# Antibody Fv design against a bacterial UPF0033 domain-containing protein

The target, a bacterial UPF0033 domain-containing protein: MTPPIDRASLVPGATVDFEDMGCGDLAIALMDAMKPLQPGQILKVRALDSGAVEDIPAWCRMRGHALLLSPDEQDREHYYIQKGA

The starting Fv, with heavy (HC) and light (LC) chains each numbered sequentially: VH: EVQLQESGPSLVKPSQTLSLTCSVTGDSITSGSWSWIRKFPGNKLEYMGYILLFGPIRYHPSLKSRISITRDTSKNQYYLQLNSVTTEDTATYYCARRSAYYWGQGTSVTVSS VL: DIVLTQSPATLSVTPGDSVSLSCRASQSVRKNLHWYQQKSHESPRLLIKYASRLLSGIPSRFSGSGSGTDFTLSINSVETEDFGMYFCQQNRESPLTFGGGTKLEIK

Predicted complex (target, then binder):
Amino acid sequence: MTPPIDRASLVPGATVDFEDMGCGDLAIALMDAMKPLQPGQILKVRALDSGAVEDIPAWCRMRGHALLLSPDEQDREHYYIQKGA
Amino acid sequence: EVQLQESGPSLVKPSQTLSLTCSVTGDSITSGSWSWIRKFPGNKLEYMGYILLFGPIRYHPSLKSRISITRDTSKNQYYLQLNSVTTEDTATYYCARRSAYYWGQGTSVTVSS
Amino acid sequence: DIVLTQSPATLSVTPGDSVSLSCRASQSVRKNLHWYQQKSHESPRLLIKYASRLLSGIPSRFSGSGSGTDFTLSINSVETEDFGMYFCQQNRESPLTFGGGTKLEIK
């Protein structure tokens, strides 16, 4: 069994706030935010759109990025996405 | 506190270009996404377009051929240009942060000969 | 484009009445439906985000419900300051669109 990811050990390479941005705007913003990062670096994303809980994981799968953390009871607003190779 | 203020002409002649400025204080224009919205006589609202955090721009399809939204980060302002106006462009124009928490007071623009 | 149809176009009430305003979407917007108030000579004011999330500073007599295509804004015991225009707006799909509005006026 893989141990849970320790939120305190994650060091973001960039942090962005997309507010209530959703749908196609969210995908464009994610692509732009990832451009300056190197593979393995982490993007911390604040996303408040109600559809982001479905859209961000799907985007990560399509682009080959690892979704390390989604919002939970500890942090209701942030996603941590590791850029793929 | 974030504040937005529209400025520009109140009267524009048909076929001319409408140019409006939104001045933003209390936050950097590069930290958010910013919109232009208008209200027609008869209380209809139209979301004209917006500039996203990293620079990409979205326009309402009906305006795409004649609208331009730009920003100047050194002045902390963003702009609307609407080309080839007609009397149907008479409206109150608002700038707003795209999240909708912050709005300018609006500026009334009449298109008339 | 997602069309939002608001009804009624005008709602005439006496202060103290309770009212409901309807917004129907031409296709599902899930919970991505937001409500605004606009009084005469003022800018629009956001009341409710995501169908039911009341913004801080908005009186508790306002509430929202619905998902998918049918949404309701309710005002329990209308006050004189509540008269004005009410708009719904969706952000599920670009272009972002507003409903045609409901005018709440004194009877």

All structures and outcomes were computed predictions, and nothing was measured in the laboratory.

## CDR-H1, CDR-H2 and neighbouring loops

Carrying HC Leu52His/HC Arg98Lys, the first variant was predicted to bind more weakly than its parent, the starting design. Neither could be placed reliably on the target, so no contacts explained the decline.

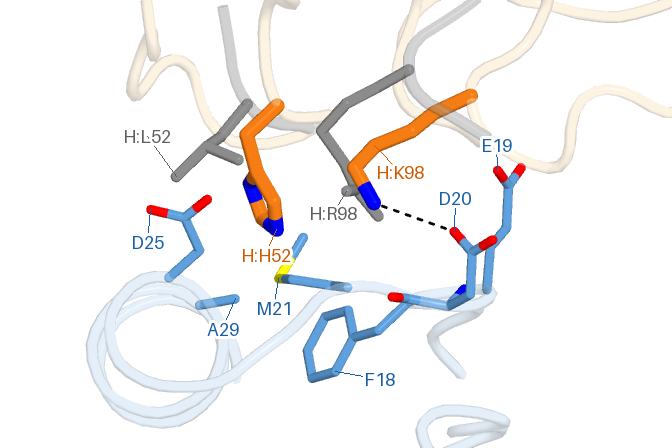
HC Leu52His/HC Arg98Lys are shown with target Asp20, Met21 and Asp25, old side chains in gray, new ones in orange and target residues in blue. Dashes in these pictures mark polar contacts in a single prediction; a bond that most other predictions lack is treated as absent in the text.

Predicted affinity for HC Tyr50Arg/HC Leu53Val/HC Arg98Gln/LC Tyr50Trp was compromised. The binding geometry remained uncertain, and the four swaps could not be judged separately. The starting design stayed the parent.

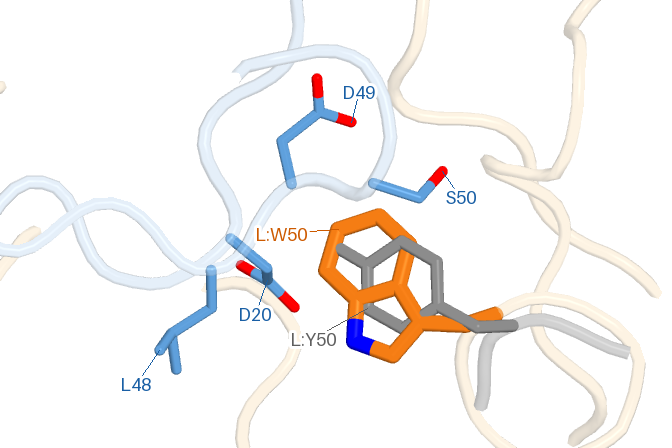
LC Tyr50Trp is shown with target Asp20, Leu48, Asp49 and Ser50.

The result of HC Gly32Arg was greatly improved predicted binding. The Fv now adopted a defined position, with the new CDR-H1 arginine forming a salt bridge to Asp17 on a target strand. Glycine had offered no side chain, so this charge pair probably supplied an anchor. The variant became the parent.

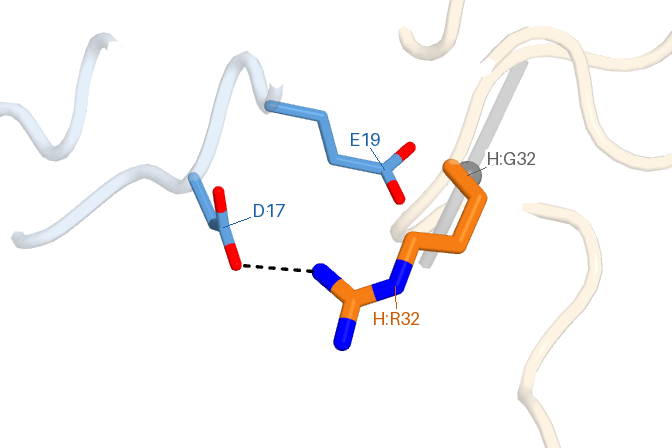
HC Gly32Arg is shown with target Asp17 and Glu19.

With HC Pro56Phe/LC Lys31Asp, the modelled interaction was stronger than the parent's. In CDR-H2, HC Phe56 lay against target Ile28 as proline had, but offered a larger nonpolar surface. In CDR-L1, LC Asp31 hydrogen-bonded to target Ser50, which the lysine had only grazed, while LC Asn32 lost its bond to that serine. Either swap could have accounted for the gain, and both were kept.

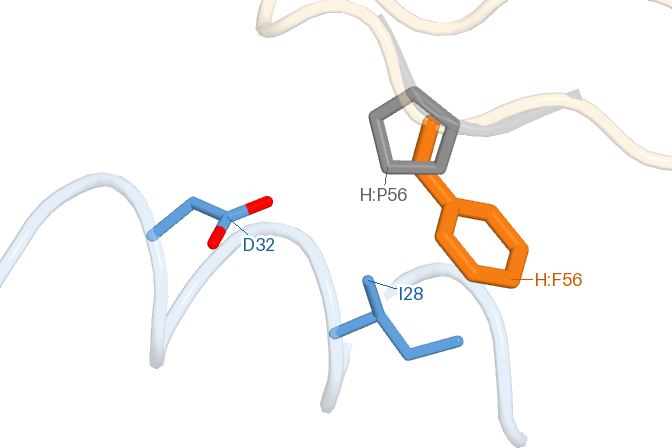
HC Pro56Phe is shown with target Ile28 and Asp32.

Expected affinity for HC Phe56Thr/HC Tyr101Lys was reduced. HC Thr56 still touched target Ile28 and added a hydrogen bond to target Asp32, but neighbouring CDR-H2 residues lost packing against target Phe18 and Asp25. HC position 101 made no lasting contact before or after. The aromatic ring may have seated the loop better than a small polar group could, and the parent was retained.

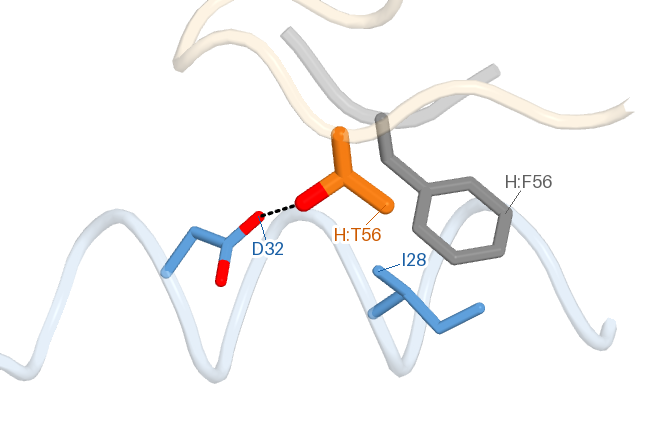
HC Phe56Thr is shown with target Ile28 and Asp32.

## Around the target's acidic loop

The verdict on HC Tyr50Lys/LC Asn91Lys was much poorer predicted binding. In the parent, HC Tyr50 packed against and hydrogen-bonded to target Asp25, while LC Asn91 in CDR-L3 bonded to the backbone of target Asp20. The variant had no dependable binding geometry and was discarded. Even beside acidic residues, positive charge apparently could not replace well-placed hydrogen bonds.

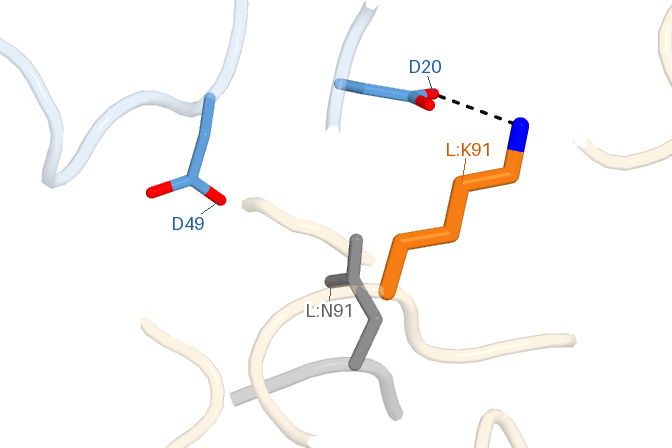
LC Asn91Lys is shown with target Asp20 and Asp49.

Carrying HC Leu53Pro, the Fv was predicted to bind far more weakly than the parent. This CDR-H2 leucine had rested on target Phe18, whereas proline only brushed target Asp17. HC Leu52 lost its packing on target Asp25, and HC Arg98 its salt bridge to target Asp20. The shorter, more rigid residue may have shifted the loop, and it was not kept.

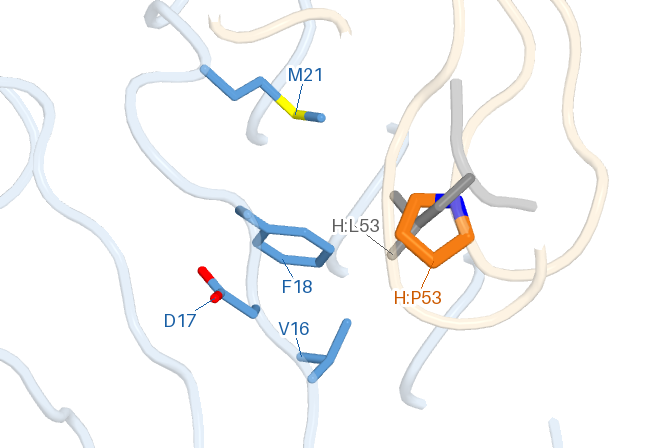
HC Leu53Pro is shown with target Val16, Asp17, Phe18 and Met21.

Computed affinity for HC Ser99Ala/LC Arg53Gly was severely compromised, and the variant, no longer reliably placed, was dropped. HC Ser99 in CDR-H3 had packed against and hydrogen-bonded to target Glu19, while LC Arg53 had scarcely reached target Ser50. Losing the serine hydroxyl was the likelier cause, although neither swap was made alone.

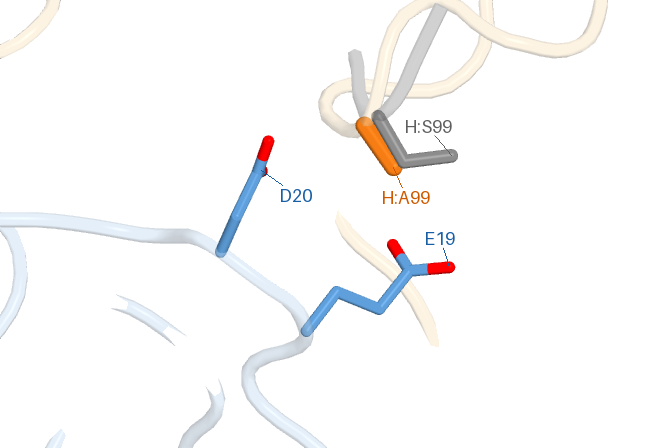
HC Ser99Ala is shown with target Glu19 and Asp20.

The outcome for HC Arg97Pro/LC Asp31Ser was much poorer modelled binding. Proline removed a CDR-H3 salt bridge to target Glu19 and may also have distorted the backbone. The hydrogen bond to target Ser50 passed from LC position 31 back to LC Asn32. This again suggested that target Glu19 needed its polar partners, and the parent stood.

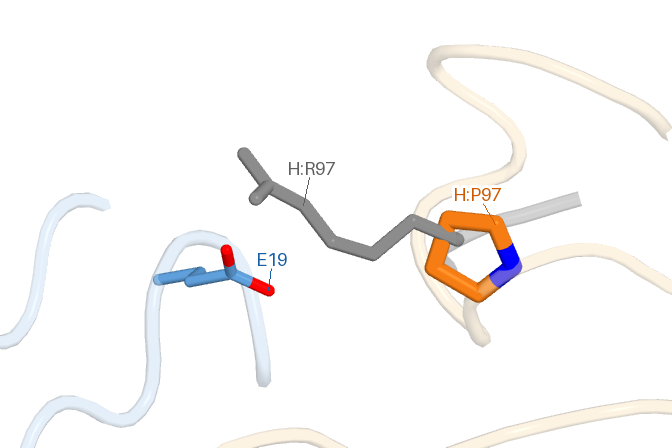
HC Arg97Pro is shown with target Glu19.

## The CDR-H2 tip and the light-chain edge

With HC Leu52Phe, the predicted interaction was far weaker than the parent's. Leucine had lain against target Met21 and Asp25, whereas phenylalanine reached along the target helix to Asp25, Ile28 and Ala29. The light chain gained contacts, but HC Phe54 left target Phe18 and HC Arg98 lost its salt bridge to target Asp20. The larger ring seemed to displace its neighbours in this parent, and leucine was retained.

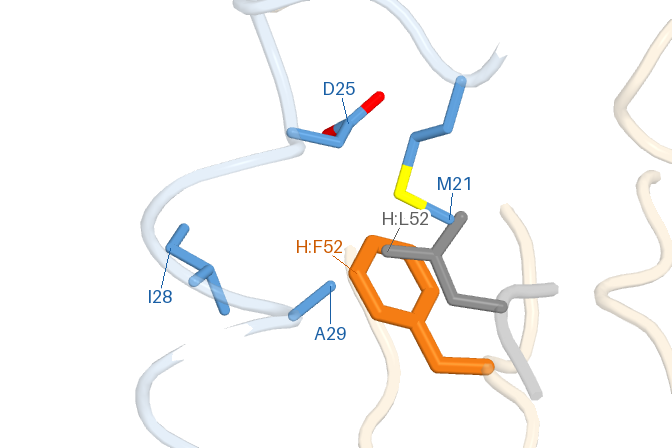
HC Leu52Phe is shown with target Met21, Asp25, Ile28 and Ala29.

Predicted affinity for LC Asp31Ser/LC Arg92Ile fell. LC Ser31 did not maintain the hydrogen bond to target Ser50, and LC position 92 only skimmed target Cys23 with either side chain. CDR-H2 also lost packing on target Phe18 and Asp25, suggesting an effect across the interface. Neither swap was kept.

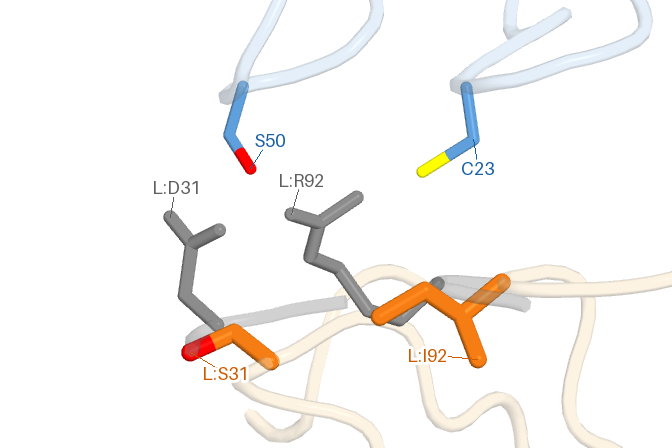
LC Asp31Ser/LC Arg92Ile are shown with target Cys23 and Ser50.

The result of HC Phe54Trp/LC Asn32Leu was much poorer expected binding, and the variant, lacking a settled orientation, was set aside. HC Phe54 had nestled among target Val16, Phe18, Asp32 and Ala33, where tryptophan may have been too bulky. LC Asn32 had made a hydrogen bond to target Asp49 that a leucine side chain could not form. Either change might have been responsible.

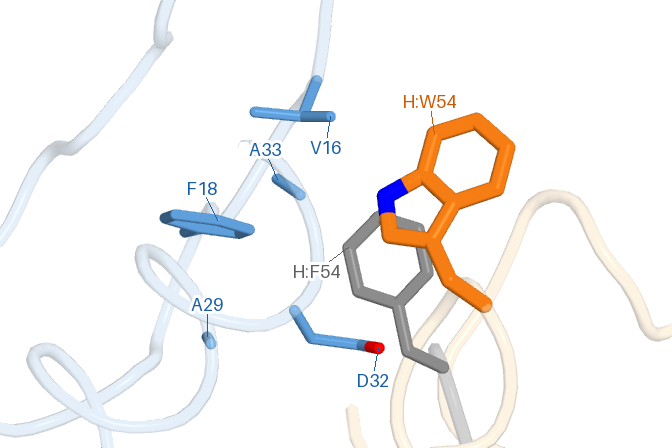
HC Phe54Trp is shown with target Val16, Phe18, Asp32 and Ala33.

## Around position 50 of each antibody chain

Carrying HC Ser33Ala/LC Tyr50Phe, the Fv was predicted to bind more strongly than the parent. HC position 33 remained at the margin of contact. In CDR-L2, LC Phe50 gave up tyrosine's hydrogen bond to target Asp49, still packed against target Asp20 and Asp49, and traded target Ser50 for the nonpolar Leu48. LC Asn91 gained a hydrogen bond to target Asp20. A closer light-chain fit was plausible, though the swaps were not separated, and both were carried forward.

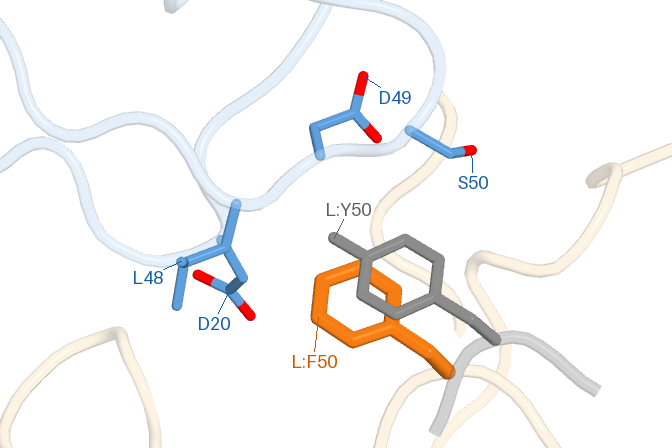
LC Tyr50Phe is shown with target Asp20, Leu48, Asp49 and Ser50.

Modelled affinity for HC Tyr50His dropped sharply. Histidine preserved the hydrogen bond to target Asp25 but not the packing, and the framework residue LC Lys49 lost its salt bridge to target Asp20. Tyrosine's size therefore seemed to matter alongside its hydrogen bonding, and it stayed in the parent.

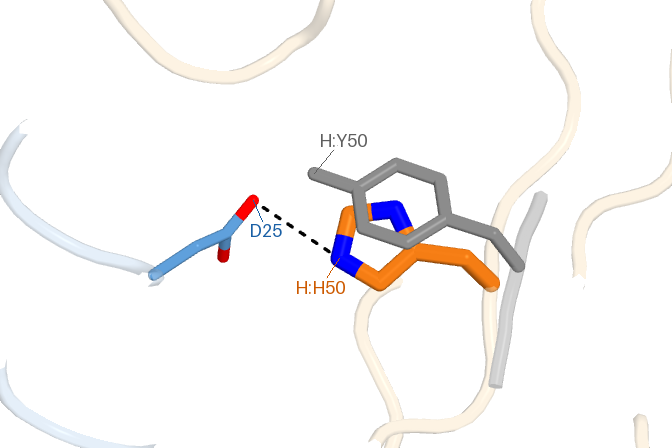
HC Tyr50His is shown with target Asp25.

The verdict on LC Phe50Met was far poorer predicted binding. Methionine touched target Asp49 and Ser50 but not Asp20 or Leu48, and LC Lys49 again lost its salt bridge. Both tyrosine and phenylalanine had covered target Asp20, so a flat ring probably supported this region better than a flexible chain. The swap was rejected.

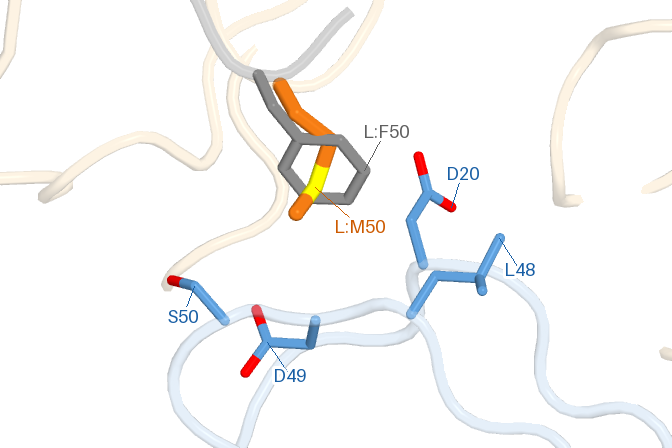
LC Phe50Met is shown with target Asp20, Leu48, Asp49 and Ser50.

## The heavy chain along the target's strand and helix

With HC Ser31Lys/HC Leu52Phe/HC Leu53Pro/HC Ala100Gly, the computed interaction was stronger than the parent's. HC Lys31 packed against target Asp17, which serine had hardly touched, and their backbones formed a hydrogen bond. HC position 52 moved from target Met21 to the helix residues Asp25, Ile28, Ala29 and Asp32, while HC position 53 moved from target Phe18 to Val16. HC position 100 still made no steady contact. The links from HC Arg98 to target Asp20 and from LC Asp31 to target Ser50 were lost.

Two of these swaps, HC Leu52Phe and HC Leu53Pro, had each been very damaging alone in an earlier parent. Proline may have shaped the loop to accommodate the ring, although the other changes could also have contributed. All four entered the parent.

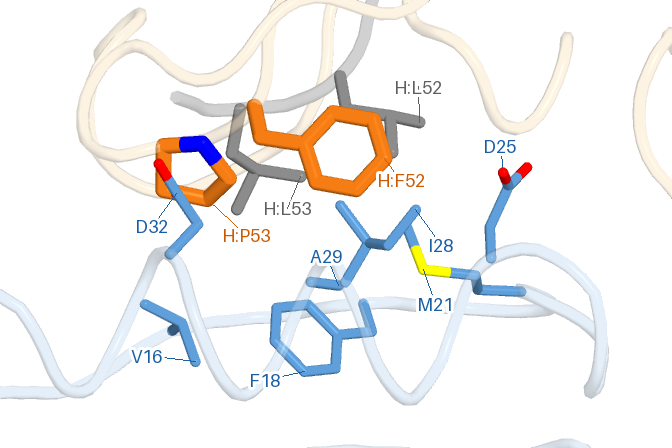
HC Leu52Phe/HC Leu53Pro are shown with target Val16, Phe18, Asp25, Ile28, Ala29 and Asp32.

Expected affinity for HC Arg58Pro was compromised. Arginine had formed a salt bridge to target Asp25 and a hydrogen bond to the backbone of target Gly24, and proline made neither. A new bond from LC Ser94 to target Asp25 apparently did not compensate, so arginine was retained.

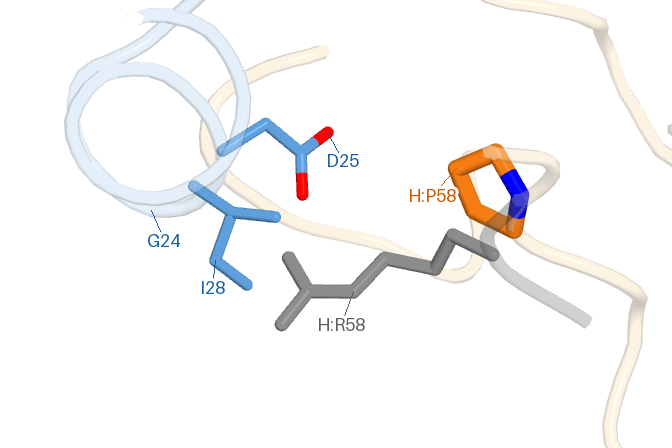
HC Arg58Pro is shown with target Gly24, Asp25 and Ile28.

The outcome for HC Phe52Tyr was poorer predicted binding. Tyrosine hydrogen-bonded to target Asp25 and touched Met21, but left target Ile28 and Asp32. HC Tyr50 meanwhile lost its hold on target Asp25, suggesting that the added hydroxyl competed for an already satisfied partner. The swap was not kept.

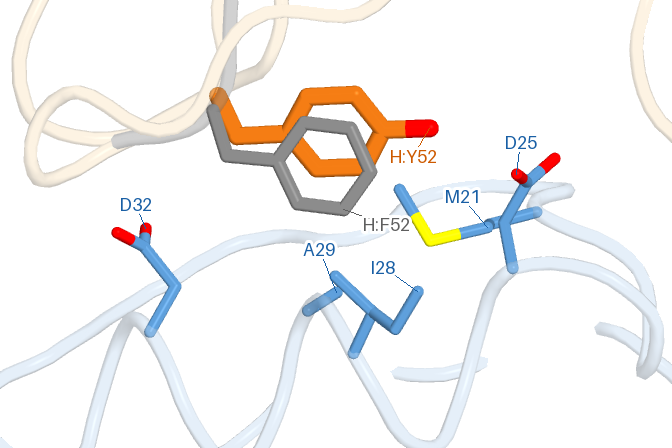
HC Phe52Tyr is shown with target Met21, Asp25, Ile28, Ala29 and Asp32.

## The whole interface

The best design, predicted to bind far better than the start, carried HC Ser31Lys/Gly32Arg/Ser33Ala/Leu52Phe/Leu53Pro/Pro56Phe/Ala100Gly and LC Lys31Asp/Tyr50Phe.

Its sequence: VH: EVQLQESGPSLVKPSQTLSLTCSVTGDSITKRAWSWIRKFPGNKLEYMGYIFPFGFIRYHPSLKSRISITRDTSKNQYYLQLNSVTTEDTATYYCARRSGYYWGQGTSVTVSS VL: DIVLTQSPATLSVTPGDSVSLSCRASQSVRDNLHWYQQKSHESPRLLIKFASRLLSGIPSRFSGSGSGTDFTLSINSVETEDFGMYFCQQNRESPLTFGGGTKLEIK

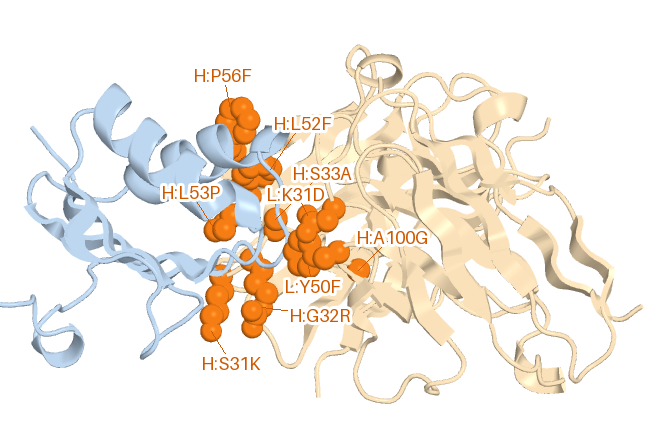
The final complex is shown with the target in pale blue, the binder in pale orange and side chains that differ from the start as orange spheres.

The predictions favored specific partners for the target's acidic residues. Target Asp17 paired with HC Arg32, the one single swap to give a large gain, and target Glu19 with HC Arg97 and Ser99. Target Asp20 was met by LC His34, Lys49 and Asn91, target Asp25 by HC Tyr50, Arg58 and Arg98, and target Asp49 by LC Asn32.

Around these pairs, the models favored aromatic packing: phenylalanine at LC position 50 over target Asp20 and Leu48, and at HC positions 52, 54 and 56 along the target helix. HC Phe52 and Pro53 were favored only when introduced together, alongside other swaps. The predictions disfavored proline in place of salt-bridging arginines, histidine at HC position 50, methionine at LC position 50 and a hydroxyl on HC Phe52. Extra charges or hydrogen bonds were no dependable substitute for contacts that already fitted.